The binder covered a patch of helices and adjoining loops on a protein-glutamate methylesterase/protein-glutamine glutaminase from Actinomycetota. It was a largely acidic surface, with a few aromatic and aliphatic side chains among the charges.

Target sequence: MSVRVFIVDDNTGFREEIRALLTEQGLEVVGGAGSSTEALRQIAELRPDVALIDIDLSGESGFELARQVSDQPEKAALTRLILISTHDAAEYAELIETSPAIGFLAKTELSAERIRRMLTDLDDRAAEAS

Starting binder, 66 residues long: SEREEALKILREIFKRLKKAYIAVGKKIRELRRSGGDPRVIEALNELSKILINSIFTTGKLIRALQ

All structures and outcomes here were computed, and none was checked by experiment.

On the binder's first helix, Phe14 lay against target Glu91 and Tyr92, while Lys18, Tyr21 and Ile22 gathered around target Leu95. On the second, Phe56 met target Ile55, Asp56 and Tyr92, and Arg63 reached target His87 and Glu91. Each step edited the parent sequence, meaning the best design up to that point.

## Step 1: positions 49 and 56

With lysine 49 to valine and phenylalanine 56 to isoleucine, the binder was predicted to bind about as strongly as the parent sequence. Binder Val49 met target Glu64, and Ile56 kept the ring's partners while adding target Phe63. The extra contacts brought no clear benefit, and neither edit was kept.

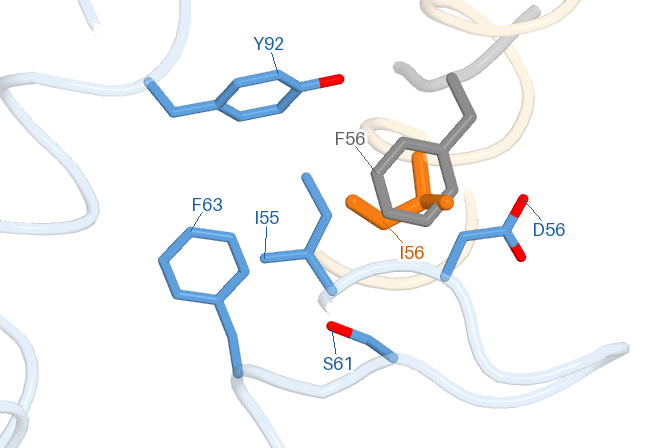
Phenylalanine 56 (gray) to isoleucine (orange), with target Ile55, Asp56, Phe63 and Tyr92 in blue. Here and below, any dashes link polar atoms that lie close in one sampled model; the discussion ignores those that don't recur across predictions.

## Step 2: positions 40 and 56

The variant with valine 40 to isoleucine and phenylalanine 56 to isoleucine bound about as well in the prediction. Binder position 40 had no stable partner with either side chain, and Ile56 again reached target Phe63. The smaller residue at 56 seemed tolerated, but the parent sequence stayed.

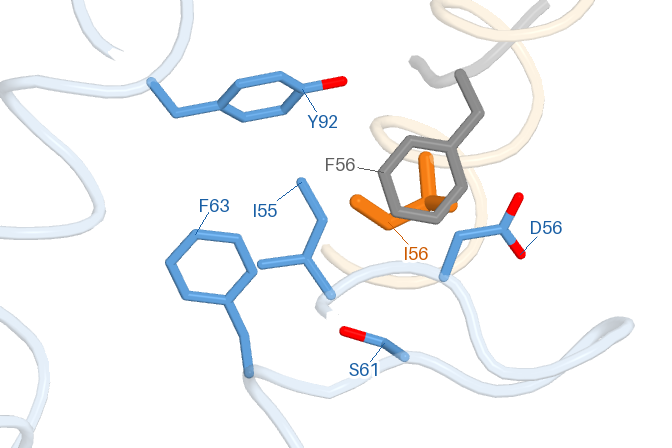
Phenylalanine 56 to isoleucine, beside target Ile55, Phe63 and Tyr92.

## Step 3: positions 14, 32 and 33

With phenylalanine 14 to proline and arginines 32 and 33 to lysine, recognition was expected to deteriorate. The variant could not be placed reliably on the target. Proline removed the ring that had covered target Glu91 and Tyr92 and, lacking a backbone amide hydrogen, may also have disturbed the first helix.

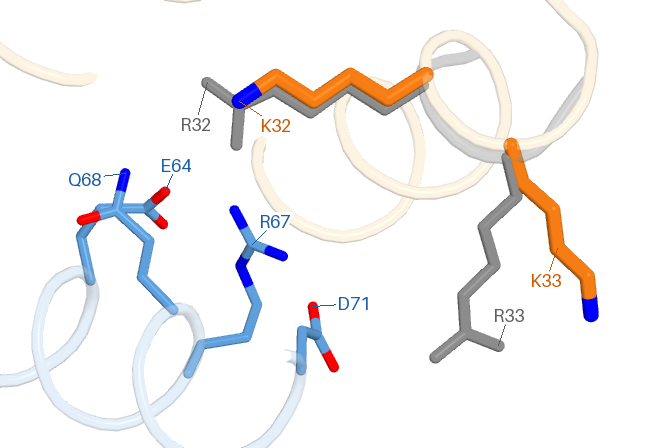
Arginines 32 and 33 to lysine, overlaid on the parent pose near target Arg67 and Asp71.

## Step 4: positions 14, 22 and 29

For phenylalanine 14 to tyrosine, isoleucine 22 to arginine and arginine 29 to lysine, the computed verdict was much worse binding. No dependable complex emerged. Binder Ile22 had rested on target Glu94, Leu95 and Thr98, and a long, charged replacement may have fitted poorly beside the leucine.

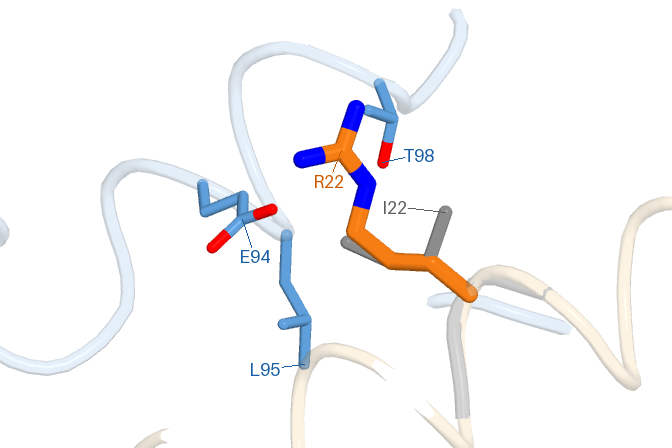
Isoleucine 22 to arginine, overlaid on the parent pose near target Glu94, Leu95 and Thr98.

## Step 5: positions 14, 29 and 63

Phenylalanine 14 to alanine, arginine 29 to methionine and arginine 63 to tyrosine gave a worse predicted binder. Its placement was uncertain, but alanine offered little of the old ring's surface, and tyrosine could not reproduce binder Arg63's salt bridge to target Glu91. Either loss could have mattered.

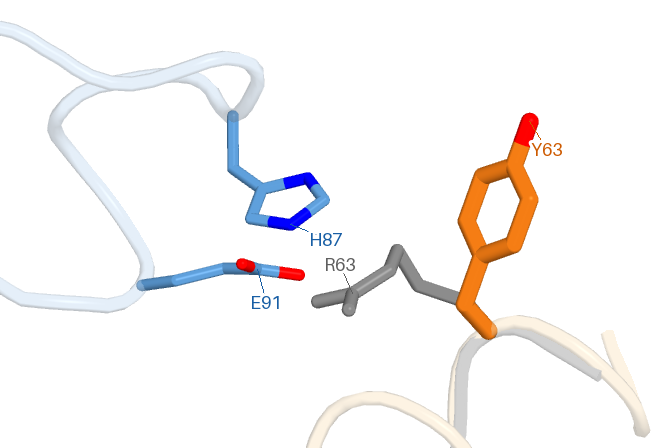
Arginine 63 to tyrosine, overlaid on the parent pose near target His87 and Glu91.

## Step 6: positions 32, 55 and 63

With arginine 32 to threonine, isoleucine 55 to tryptophan and arginine 63 to lysine, modelled binding was weaker than the parent sequence's. The geometry was unresolved. Binder Ile55 had only grazed target Tyr92 and Leu95, yet tryptophan may have been too bulky there. Lysine kept arginine's charge without its broad hydrogen-bonding group.

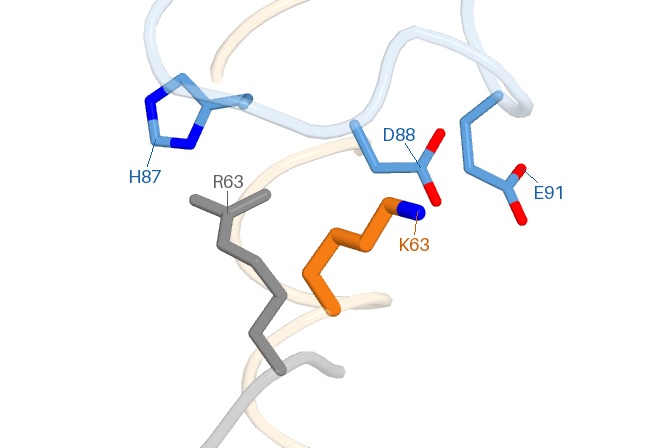
Arginine 63 to lysine, beside target His87, Asp88 and Glu91.

## Step 7: positions 21 and 32

The variant with tyrosine 21 to isoleucine and arginine 32 to glutamine was predicted to bind far worse. It found no convincing position. Binder Tyr21 had both touched target Leu95 and hydrogen-bonded to target Ser61, and isoleucine, with neither ring nor hydrogen-bonding side chain, probably could not fill that double role.

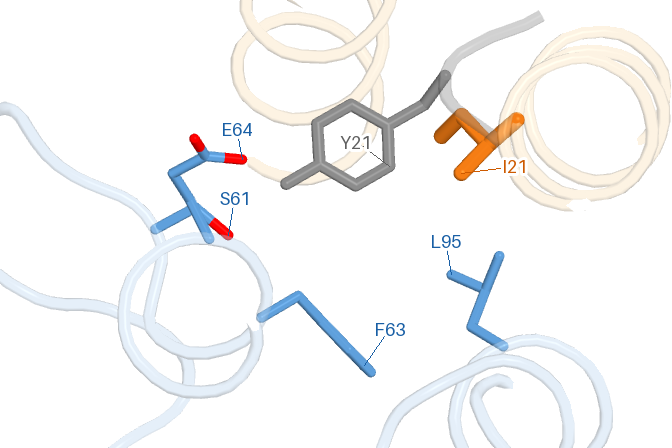
Tyrosine 21 to isoleucine, among target Ser61, Phe63, Glu64 and Leu95.

## Step 8: positions 18, 32 and 63

With lysine 18 to arginine, arginine 32 to tyrosine and arginine 63 to asparagine, recognition was expected to decline. The new contacts could not be trusted. Binder Lys18 and Arg63 had both held target Glu91, by its backbone and its charge respectively, so the edits may have loosened two holds on one residue.

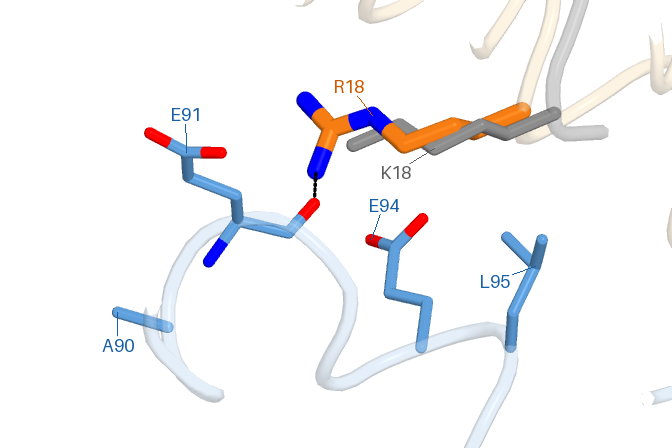
Lysine 18 to arginine, beside target Glu91, Glu94 and Leu95.

## Step 9: positions 52, 56 and 59

For isoleucine 52 to glycine, phenylalanine 56 to isoleucine and glycine 59 to glutamine, the computed verdict was greatly improved binding. This became the parent sequence.

Where glycine had lacked a partner, binder Gln59 hydrogen-bonded to target Glu91 and lay against target Tyr92. Binder Gly52 only brushed target Ser61, which Ile56 now contacted in place of target Tyr92. Hydrogen bonds also appeared from binder Tyr21 and Ser48 to target Glu64, and from binder Asn45 to target Arg67. Removing bulk may have let the second helix settle more closely. Since the edit at 56 had twice accompanied no gain, the other two, or the combination, probably made the difference.

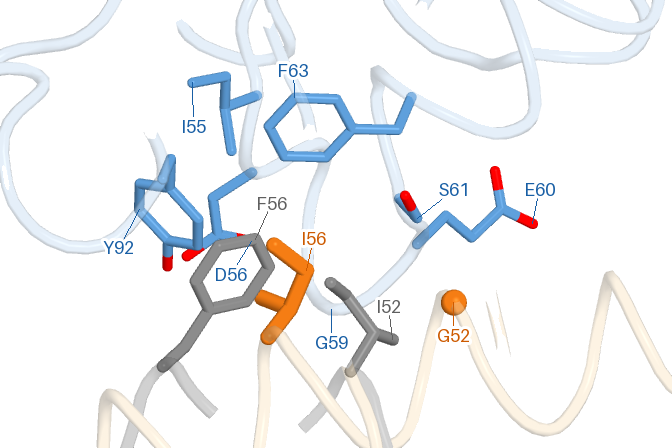
Phenylalanine 56 to isoleucine and isoleucine 52 to glycine, near target Ile55, Asp56, Ser61 and Tyr92.

## Step 10: positions 19, 33 and 45

Lysine 19 to threonine, arginine 33 to alanine and asparagine 45 to aspartate left predicted binding about the same. The first two had hardly engaged the target. Binder Asp45 exchanged a hydrogen bond to target Arg67 for a salt bridge, perhaps gaining little because pairing charges costs hydration. The edits were dropped.

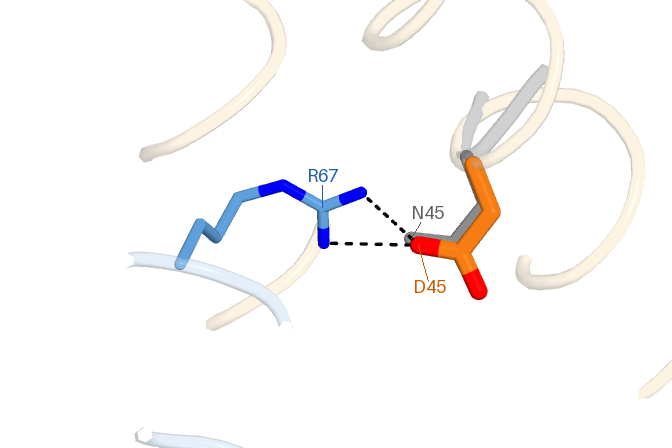
Asparagine 45 to aspartate, beside target Arg67.

## Step 11: positions 14, 22 and 63

With phenylalanine 14 to tyrosine, isoleucine 22 to leucine and arginine 63 to asparagine, modelled binding was far weaker than the parent sequence's. Binder Leu22 kept the same partners, and Tyr14 gained a hydrogen bond to the backbone of target Glu91 as binder Lys18 lost its own. The short, neutral Asn63 let go of target His87 and Glu91, which seemed the likeliest cost.

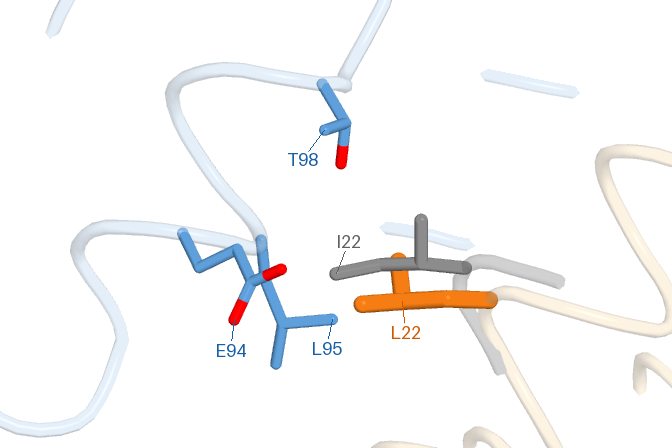
Isoleucine 22 to leucine, beside target Glu94, Leu95 and Thr98.

## Step 12: positions 33, 48 and 59

The variant with arginine 33 to lysine, serine 48 to arginine and glutamine 59 to glycine bound far worse in the prediction. No reliable arrangement was found. Binder Ser48 had hydrogen-bonded to target Glu64 and Arg67, where arginine risked crowding and repulsion by Arg67. Glycine also removed the side chain reaching target Glu91 and Tyr92.

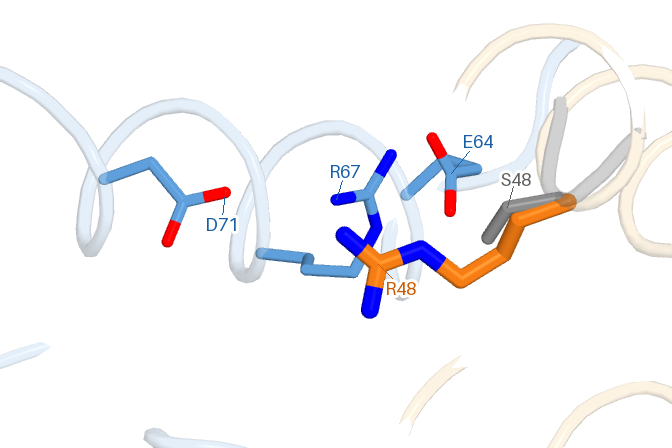
Serine 48 to arginine, overlaid on the parent pose near target Glu64, Arg67 and Asp71.

## Step 13: positions 14 and 32

With phenylalanine 14 to aspartate and arginine 32 to alanine, recognition was expected to worsen. Both positions lost their contacts. Aspartate probably sat poorly near acidic target Glu91. Binder Arg32, although close to the like charge of target Arg67, had formed a salt bridge with target Asp71, so alanine removed an attraction along with a possible repulsion.

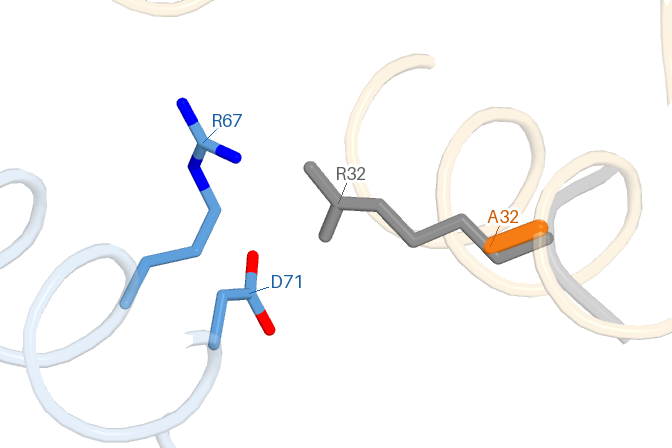
Arginine 32 to alanine, near target Arg67 and Asp71.

## Step 14: positions 48 and 56

For serine 48 to lysine and isoleucine 56 to asparagine, the computed verdict was much weaker binding. With no trustworthy complex, the old contacts were the only guide. Lysine may have been too long for serine's place by target Glu64 and Arg67, and asparagine too polar against target Ile55.

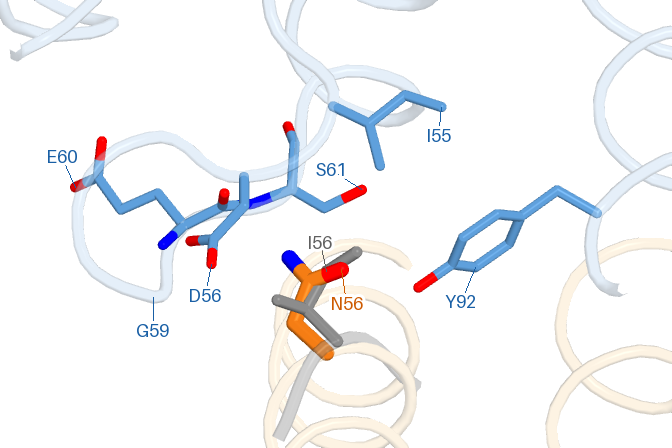
Isoleucine 56 to asparagine, overlaid on the parent pose near target Ile55, Asp56 and Ser61.

## Step 15: positions 49 and 55

Lysine 49 to valine and isoleucine 55 to valine gave a better predicted binder, which became the parent sequence. Binder Val49 kept the contact with target Glu64, Val55 only skimmed target Tyr92 and Leu95, and binder Ile56 gained target Phe63. Trimming the second helix may have improved the fit, though the contacts explained this only partly. Val49 had brought no evident gain in step 1, suggesting that Val55 or the changed surroundings mattered.

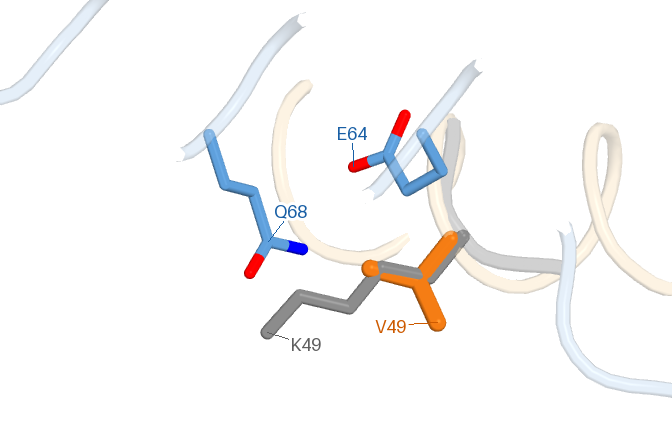
Lysine 49 to valine, beside target Glu64 and Gln68.

## Step 16: positions 14, 21 and 63

With phenylalanine 14 to histidine, tyrosine 21 to isoleucine and arginine 63 to glutamine, modelled binding fell far below the parent sequence's. The binding mode was uncertain. Binder Tyr21 had lain against target Phe63 and Leu95 and hydrogen-bonded to target Glu64. Losing it was plausibly costly, though the other edits also endangered contacts with target Tyr92 and His87.

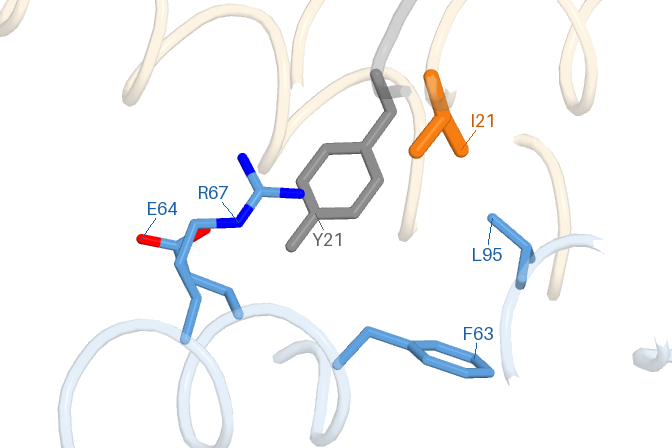
Tyrosine 21 to isoleucine, among target Phe63, Glu64, Arg67 and Leu95.

## Step 17: positions 56, 57 and 59

The variant with isoleucine 56 to asparagine, threonine 57 to tyrosine and glutamine 59 to leucine was predicted to bind far worse. Binder Asn56 traded broad packing for hydrogen bonds to target Tyr92 and the backbone of target Ile55 and Glu60. Binder Tyr57 found no lasting partner, while Leu59 lay on target Glu91 and Tyr92. Elsewhere, binder Phe14 lost target Tyr92, and binder Lys60 lost its salt bridge to target Asp56. The new hydrogen bonds apparently did not repay these losses.

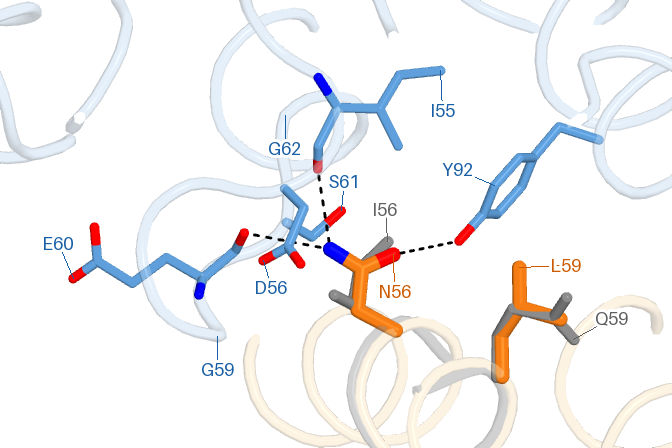
Isoleucine 56 to asparagine and glutamine 59 to leucine, near target Ile55, Asp56, Glu60 and Tyr92.

## What the predictions favored

The best design came from step 15 and was predicted to bind far better than the start, with a confidently modelled interface. It carried Gly52, Ile56 and Gln59 from step 9, plus Val49 and Val55.

Final sequence: SEREEALKILREIFKRLKKAYIAVGKKIRELRRSGGDPRVIEALNELSVILGNSVITTQKLIRALQ

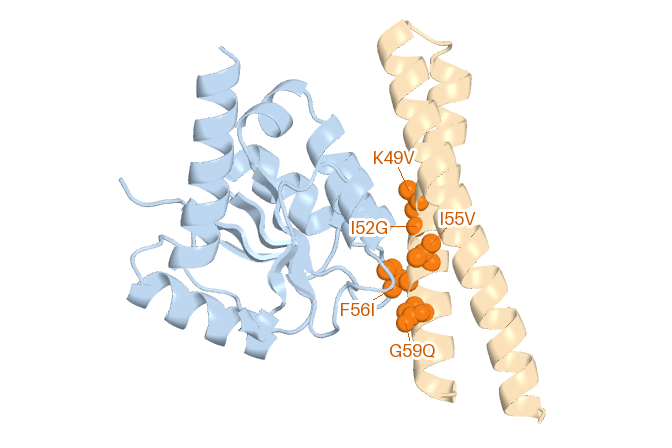
The final complex, with the target pale blue, the binder pale orange and side chains differing from the start as orange spheres.

Because edits always came in groups, each position's role remained an inference. On the binder's first helix, the predictions favored phenylalanine at 14 against target Glu91 and Tyr92, tyrosine at 21 to combine packing with hydrogen bonds to target Glu64, and an aliphatic residue at 22 beside target Leu95. Binder Lys18 and Arg32 added polar links to target Glu91 and Asp71.

On the second helix, they favored compact residues at 48, 49, 52 and 55, with Ser48 bonding to target Glu64 and Arg67. Beyond these came hydrophobic Ile56 against target Ile55 and Phe63, Gln59 on target Tyr92, and Arg63 reaching target His87. They disfavored designs that replaced binder Phe14, Tyr21 or Arg63, put a long basic side chain at 22 or 48, or gave up the packing at 56 for a polar amide.